User: The target is ribosome-binding factor A from Bacteria division WOR-3, possibly a single domain of it: MQYRERRVADAIRDIVADIILTKIADPGVGFVTVTRCSLSRDLRNATIYFSAMGDEEERQRSLAHLEHARGFIRHQLGLRLKMKFLPDIHFELDEILAQEQRIGKLLDELNPKPETEPQPGNEENN

My starting design is a 64-residue minibinder: SNEEELERYKREFERMAEELGSKEFERRLKAIYEEARRVLEDPEEWRRFRILSRKAFSDFILSQ

Co-folded model of the target and the binder:
Amino acid sequence: MQYRERRVADAIRDIVADIILTKIADPGVGFVTVTRCSLSRDLRNATIYFSAMGDEEERQRSLAHLEHARGFIRHQLGLRLKMKFLPDIHFELDEILAQEQRIGKLLDELNPKPETEPQPGNEENN
Amino acid sequence: SNEEELERYKREFERMAEELGSKEFERRLKAIYEEARRVLEDPEEWRRFRILSRKAFSDFILSQ
């Protein structure tokens, strides 16, 4: 991938990540993290890779909800990204992160015992 | 400030991740989120919490 295409893909990644965090209130999206973006060679399709918290069913639910919001996300992207052609947006679960299990393995191997105050109402939520 | 609060949330996620297994961490985070949605009756306070907590979680994940 040429550096121009990489630069555009990185911009799309960052803008879409911000749109998901700030403009999408749908609770069905869950906790997702945009990790990378890949542009097709014809520049007509951008694939947004993301990790999602939860088991496989929950991860597929996050994917379905992001796909449902795809048109809105693409519209918001178009307001910020000045391109001759605005690519179509596709979402995929990031298999690299899931494969290394960066979230799951890290959380499992670091854990000795629950100790925190996880609730924002009755327990500390910093 | 939002930046101070963001960093505080990130440190809490790091602490939770060190002390809990992945399934317990996920259950706790979901419970915190649902409790916050119920307790924060002001829509602007809820929006601020939602945005900051999700951003802090994403920053934590990317930093690992």
């Amino acid at each position: 991938m040429q550096y121009r295409e990489r630069r555009v893909a990185d911009a799309i990644r960052d803008i879409v990540a911000d749109i998901i965090l700030t403009k999408i209130a749908d609770p069905g999206v869950g906790f997702v993290t945009v990790t990378r973006c890949s542009l097709s060679r014809d520049l007509r399709n951008a694939t947004i890779y993301f990790s999602a918290m939860g088991d496989e069913e929950e991860r597929q639910r996050s994917l379905a909800h992001l796909e449902h919001a795809r048109g809105f996300i693409r519209h918001q992207l178009g307001l910020r990204l000045k391109m001759k052609f605005l690519p179509d947006i596709h979402f995929e679960l990031d298999e690299i992160l899931a494969q290394e299990q960066r979230i799951g393995k890290l959380l499992d191997e670091l854990n000795p015992k629950p100790e925190t105050e996880p609730q924002p109402g009755n327990e500390e939520n910093n | 400030s939002n930046e101070e609060e963001l960093e505080r949330y990130k440190r809490e996620f790091e602490r939770m991740a060190e002390e809990l297994g992945s399934k317990e961490f996920e259950r706790r985070l979901k419970a915190i989120y649902e409790e916050a949605r119920r307790v924060l009756e002001d829509p602007e306070e809820w929006r601020r919490f939602r945005i900051l907590s999700r951003k802090a979680f994403s920053d934590f994940i990317l930093s690992q």

How does it sit?

Expert: All structures and binding effects here are computed, and none has been tested experimentally.

The binder's third helix lies across target Leu21, Thr22, Ala25 and the stretch from Phe31 to Thr35. Its second helix also meets Phe31, both helices touch target Met53, and binder Lys30 forms a salt bridge with target Glu58. Other contacts reach the target's C-terminal region. Each candidate is built on and compared with the best design so far, the template.

User: What does Arg8Leu do?

Expert: It comes out ahead in the prediction and becomes the template. Neither side chain at this first-helix position holds a steady target contact, so the benefit is presumably indirect. The pose shifts: binder Arg54 gains a hydrogen bond to the target's Asp26 backbone and binder Ser58 meets target Leu21, while binder Leu29 leaves target Met53.

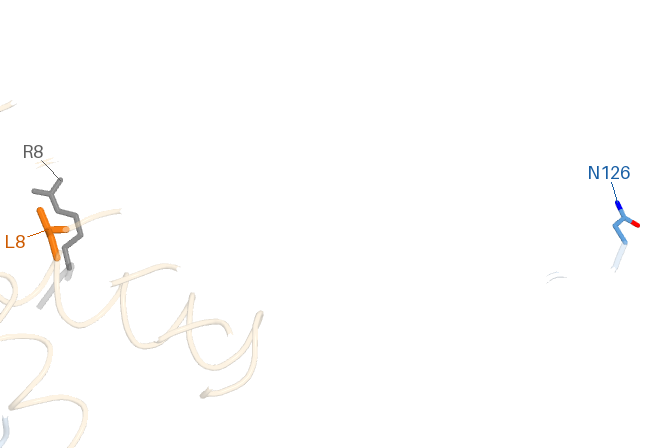
Arg8Leu is shown with target Asn126, with the old side chain gray, the new one orange and the target blue. Here and below, any dashes link polar atoms that lie close in one sampled model; a bond that most other predictions lack is treated as absent in the text.

User: And Lys30Arg, in the second helix?

Expert: Predicted binding is reduced. Arginine keeps both the packing against target Met53 and the salt bridge with Glu58. However, the binder moves and its Arg54 and Ser58 lose their newly gained contacts, which may explain the cost.

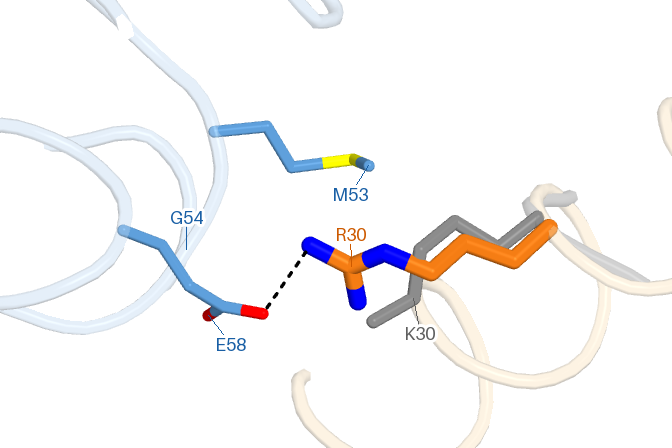
Lys30Arg is shown with target Met53, Gly54 and Glu58, the old binder overlaid on the new pose.

User: What about Arg54Tyr, in the third helix?

Expert: It scores below the template. Arginine donates hydrogen bonds to the target backbone at Ile24 and Asp26 while resting against Phe31. Tyrosine keeps Phe31, adds target Leu21 and bonds to the Gly30 backbone instead, in a shifted pose. Its lone hydroxyl seems a poor substitute for arginine's several donors.

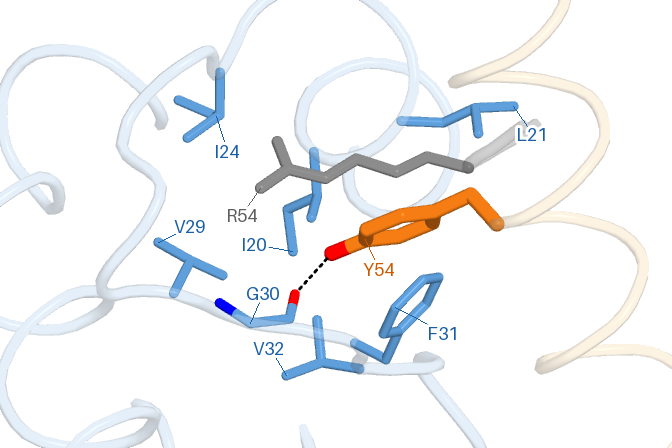
Arg54Tyr is shown with target residues including Leu21, Ile24, Gly30 and Phe31.

User: How does Glu26Val fare?

Expert: It is a large predicted loss. This second-helix glutamate lies against target Met53 and hydrogen-bonds to the Gly54 backbone. Valine keeps only the packing, and the pose shifts. Losing the polar, charged group may matter, and valine is also less suited to helices.

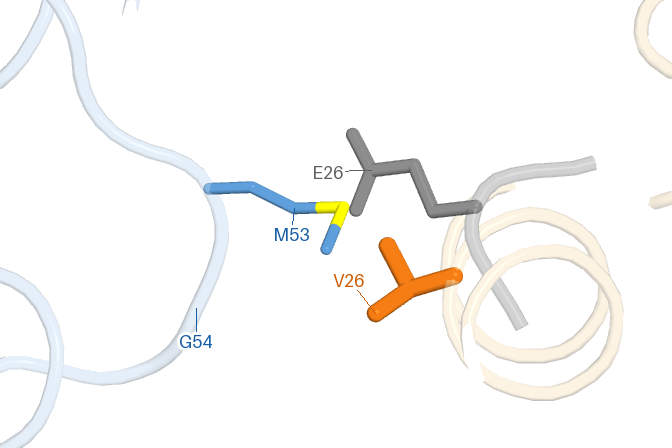
Glu26Val is shown beside target Met53 and Gly54.

User: And Glu26Gln?

Expert: The calculation disfavors it, though less heavily than valine. Glutamine also touches target Met53 without bonding to Gly54, and again the binder moves. Since it has nearly glutamate's shape, the result suggests that the negative charge itself is useful.

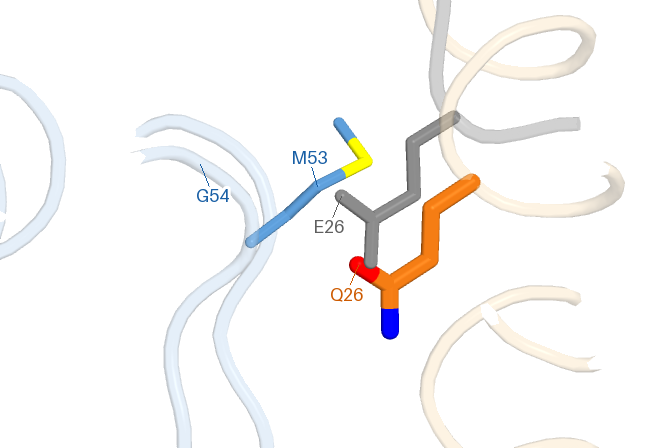
Glu26Gln is shown beside target Met53 and Gly54.

User: What happens with Phe57Tyr?

Expert: Predicted binding is improved, and the template now carries Arg8Leu/Phe57Tyr. The third-helix ring still contacts target Phe31 and Met53, and adds packing with Val32 and a hydrogen bond to the Met53 backbone. The hydroxyl plausibly anchors a ring that already suits this hydrophobic patch.

As the pose adjusts, binder Arg54 gains target Leu21 and the Ile20 backbone. In exchange, binder Glu26 loses its bond to target Gly54, and binder Lys30 and Ser58 leave target Met53 and Leu21, respectively.

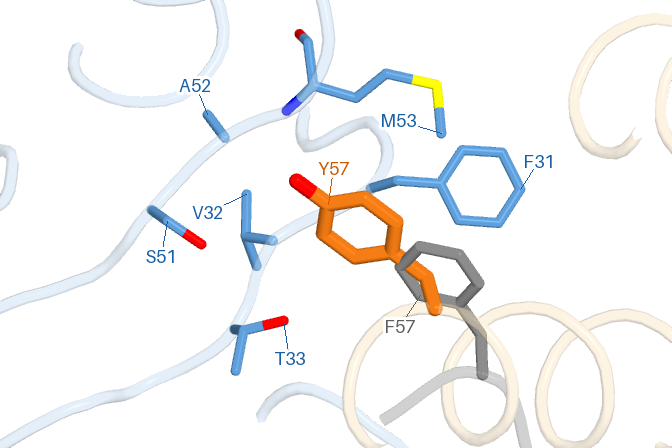
Phe57Tyr is shown with target Phe31 to Thr33 and Ser51 to Met53.

User: What does Glu12Leu do?

Expert: This candidate comes out behind in the prediction. Neither residue steadily touches the target from this first-helix site. Elsewhere, binder Ser53 loses target Phe31, and binder Arg54 loses target Leu21 and Asp26, but no direct contact explains why.

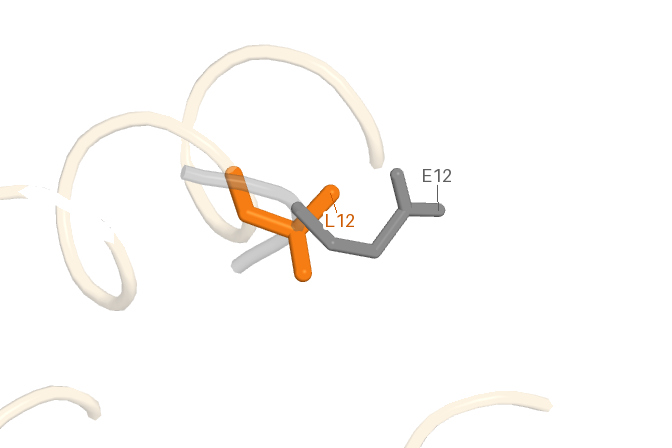
Glu12Leu is shown with the old binder overlaid on the new pose and no target residue near enough to draw.

User: How about Lys55Thr?

Expert: Predicted binding is essentially unchanged, so the template keeps lysine. Both side chains only graze target Leu21 from the third helix. Binder Ser58 loses its hydrogen bonds to target Val32 and Thr33 without evident cost.

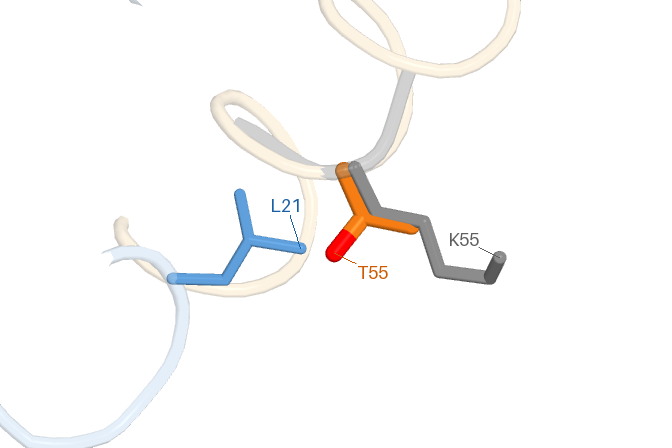
Lys55Thr is shown beside target Leu21.

User: And Arg50Val?

Expert: It scores far below the template. Arginine reaches from the third helix to Ala25 in a target loop, whereas valine makes no lasting contact, probably because it is too short. Binder Arg54 also comes away from target Leu21.

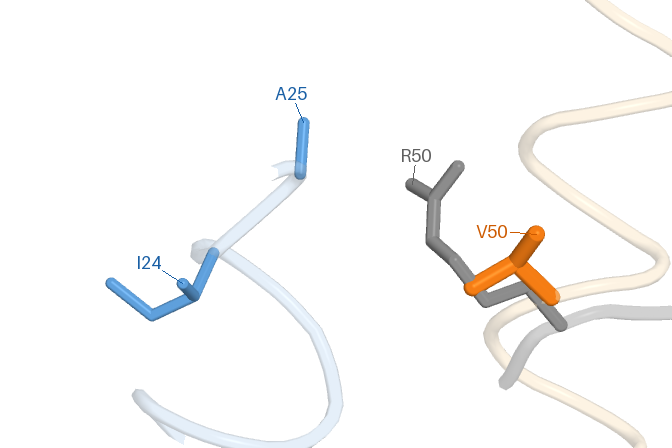
Arg50Val is shown with target Ile24 and Ala25.

User: What does Tyr57Val do?

Expert: It brings a predicted loss. Valine retains target Phe31 but gives up Val32 and Met53, including the backbone hydrogen bond. A small hydrophobic group apparently cannot span the patch as the ring does.

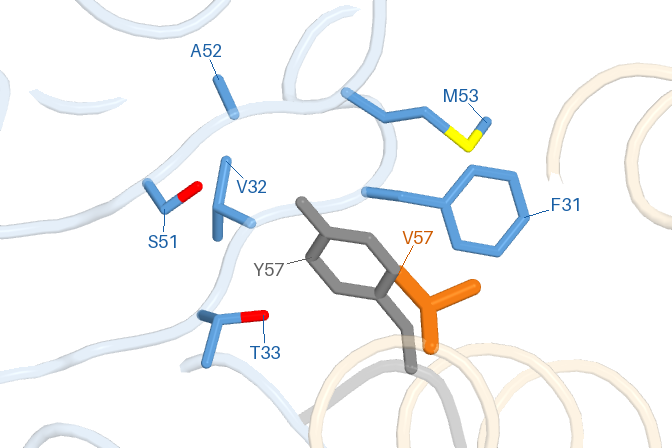
Tyr57Val is shown with target residues including Phe31, Val32 and Met53.

User: What about Ile51Tyr?

Expert: It is disfavored by the calculation. Tyrosine keeps this third-helix position's contact with target Thr22 and adds Leu21. But the pose shifts, and binder Tyr57 loses target Val32 and its bond to the Met53 backbone. The extra bulk may buy a local contact at the expense of more valuable ones.

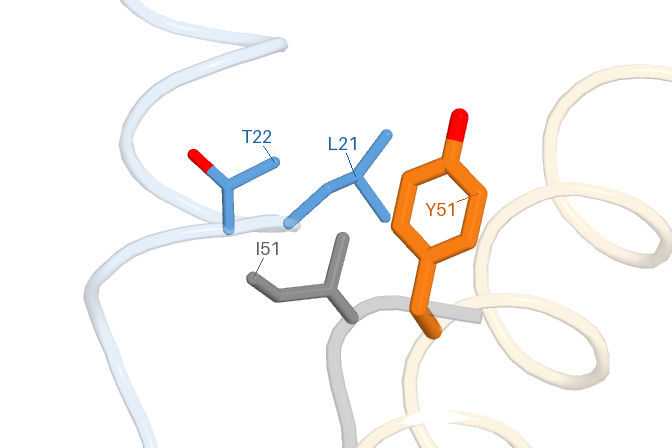
Ile51Tyr is shown with target Leu21 and Thr22.

User: How does Ile61Leu compare?

Expert: It falls behind in the prediction. Near the end of the third helix, leucine still meets target Thr33 and also reaches Leu97. The binder shifts and its Arg54 leaves target Leu21, so the different branching may disturb the fit elsewhere.

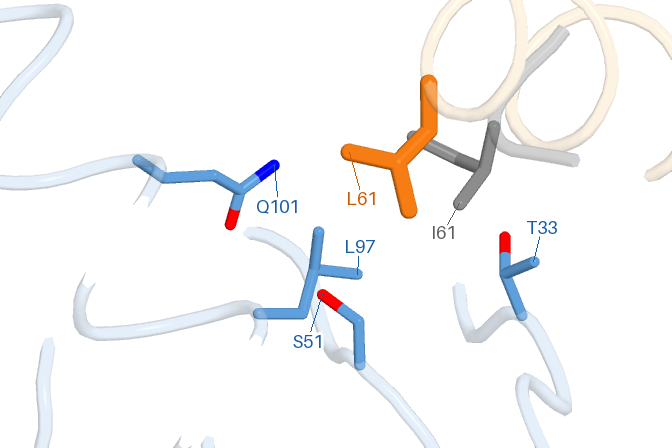
Ile61Leu is shown with target Thr33, Ser51, Leu97 and Gln101.

User: And Ser53Ile?

Expert: It scores about level with the template, and serine stays. Either residue rests against target Phe31 from the third helix. Binder Lys30 and Ile51 gain packing while binder Arg54 loses target Ile20 and Leu21, changes that may cancel out.

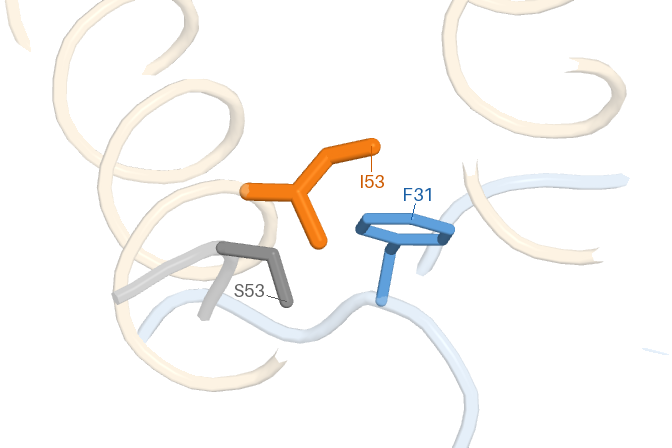
Ser53Ile is shown beside target Phe31.

User: What happens with Tyr57Glu?

Expert: Predicted binding is sharply reduced. The candidate cannot be placed reliably on the target, so its contacts are unknown. Swapping the ring for a charge beside the target's hydrophobic Phe31, Val32 and Met53 is a likely cause.

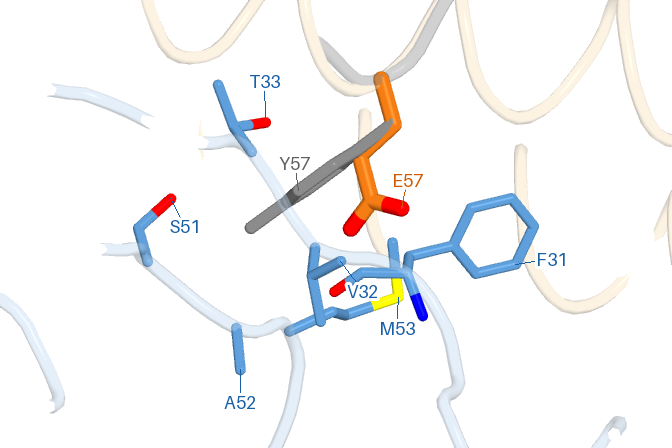
Tyr57Glu is overlaid on the earlier design's pose, with target residues including Phe31, Val32 and Met53.

User: How about Arg37Lys?

Expert: The calculation disfavors it. Both second-helix side chains merely brush target Pro27, which explains little. The cost may come from a shifted pose, in which binder Arg54 loses target Ile20 and Leu21, and binder Tyr57 loses target Val32.

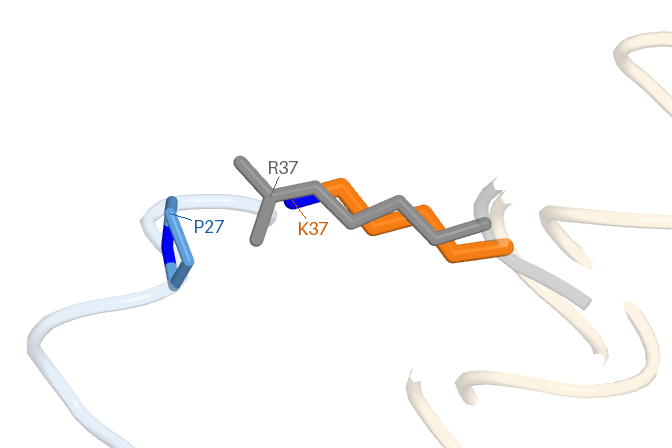
Arg37Lys is shown beside target Pro27.

User: What does Glu26Met do?

Expert: It comes out far behind in the prediction. Methionine touches target Met53 just as glutamate does, and this template already lacks the bond to target Gly54, so the local contacts do not explain the drop. Together with valine and glutamine, it suggests a preference for negative charge, with nonpolar replacements faring worst.

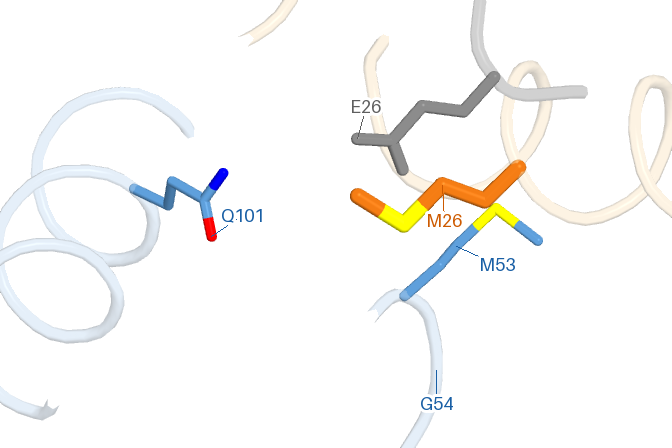
Glu26Met is shown with target Met53, Gly54 and Gln101.

User: And Arg47Leu?

Expert: That is a predicted loss. The third-helix arginine only skims target Thr22, and leucine has no steady contact. The effect may be indirect: the binder shifts, its Ser53 leaves target Phe31, and its Arg54 loses target Leu21 and Asp26.

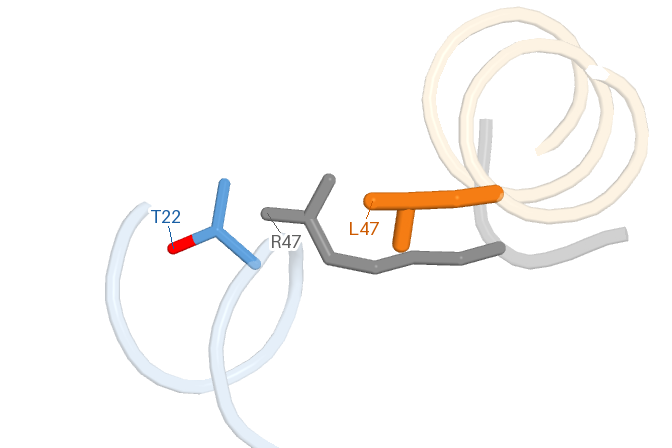
Arg47Leu is shown beside target Thr22.

User: What does Arg54Tyr do now that the template has Tyr57?

Expert: It scores far below the template. Arginine here bonds to the target backbone at Ile20, Ile24 and Asp26 and lies against Leu21 and Phe31. Tyrosine keeps only Phe31. Binder Arg50 picks up a bond to target Ile24, but that apparently cannot replace the network.

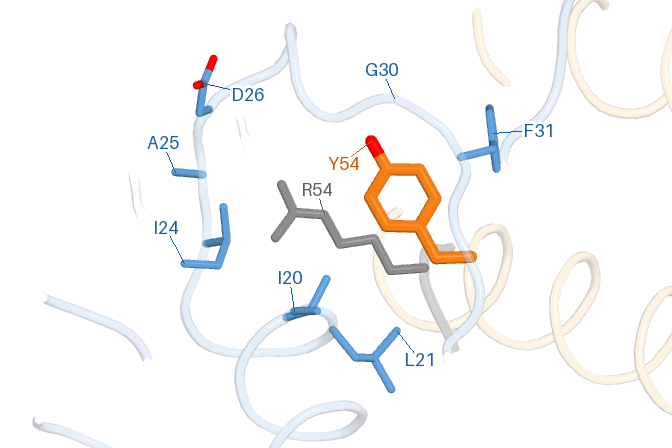
Arg54Tyr is shown with target residues including Ile20, Leu21, Ile24, Asp26 and Phe31.

User: How does Ile61Gln fare?

Expert: Predicted binding is about the same, so isoleucine stays. Glutamine preserves the packing against target Thr33, suggesting that this contact does not require a hydrophobic residue. Binder Ser58 again loses its hydrogen bonds with no clear penalty.

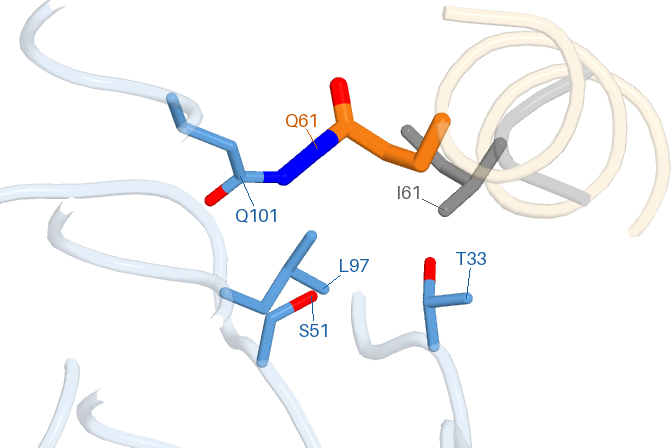
Ile61Gln is shown with target Thr33, Ser51, Leu97 and Gln101.

User: Which design is best overall?

Expert: Arg8Leu/Phe57Tyr, which scores far above the start and has a confidently predicted interface: SNEEELELYKREFERMAEELGSKEFERRLKAIYEEARRVLEDPEEWRRFRILSRKAYSDFILSQ

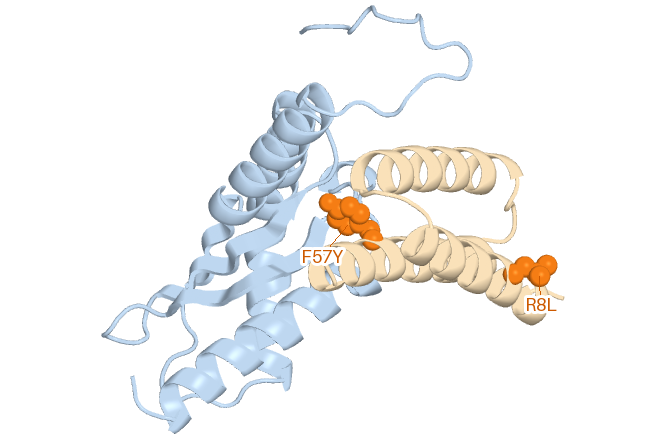
The final complex is shown with the target pale blue, the binder pale orange and the Arg8Leu/Phe57Tyr side chains as orange spheres.

User: So what does this target want from a binder?

Expert: The predictions favor a helix that covers the target's Phe31 and Met53 patch and hydrogen-bonds to the nearby backbone. Binder Tyr57 does both, outscoring phenylalanine, valine and especially glutamate. Binder Arg54 supplies several donors to the target backbone between Ile20 and Asp26, and binder Arg50 has the length to reach target Ala25.

Around that core, the calculation prefers the binder's acidic Glu26, its Lys30 opposite target Glu58, and its compact Ile51 against target Thr22. Binder position 61 accepts isoleucine or glutamine better than leucine, while positions 53 and 55 tolerate the replacements tried. Away from the main contacts, it favors binder Leu8, Glu12, Arg37 and Arg47, for less clear reasons.

The predictions argue against nonpolar residues at binder position 26, valine at 50, tyrosine at 51 or 54, and a small or acidic residue at 57. An added contact or a conservative swap can still be a predicted loss, often alongside a disturbance of binder Arg54 or Tyr57.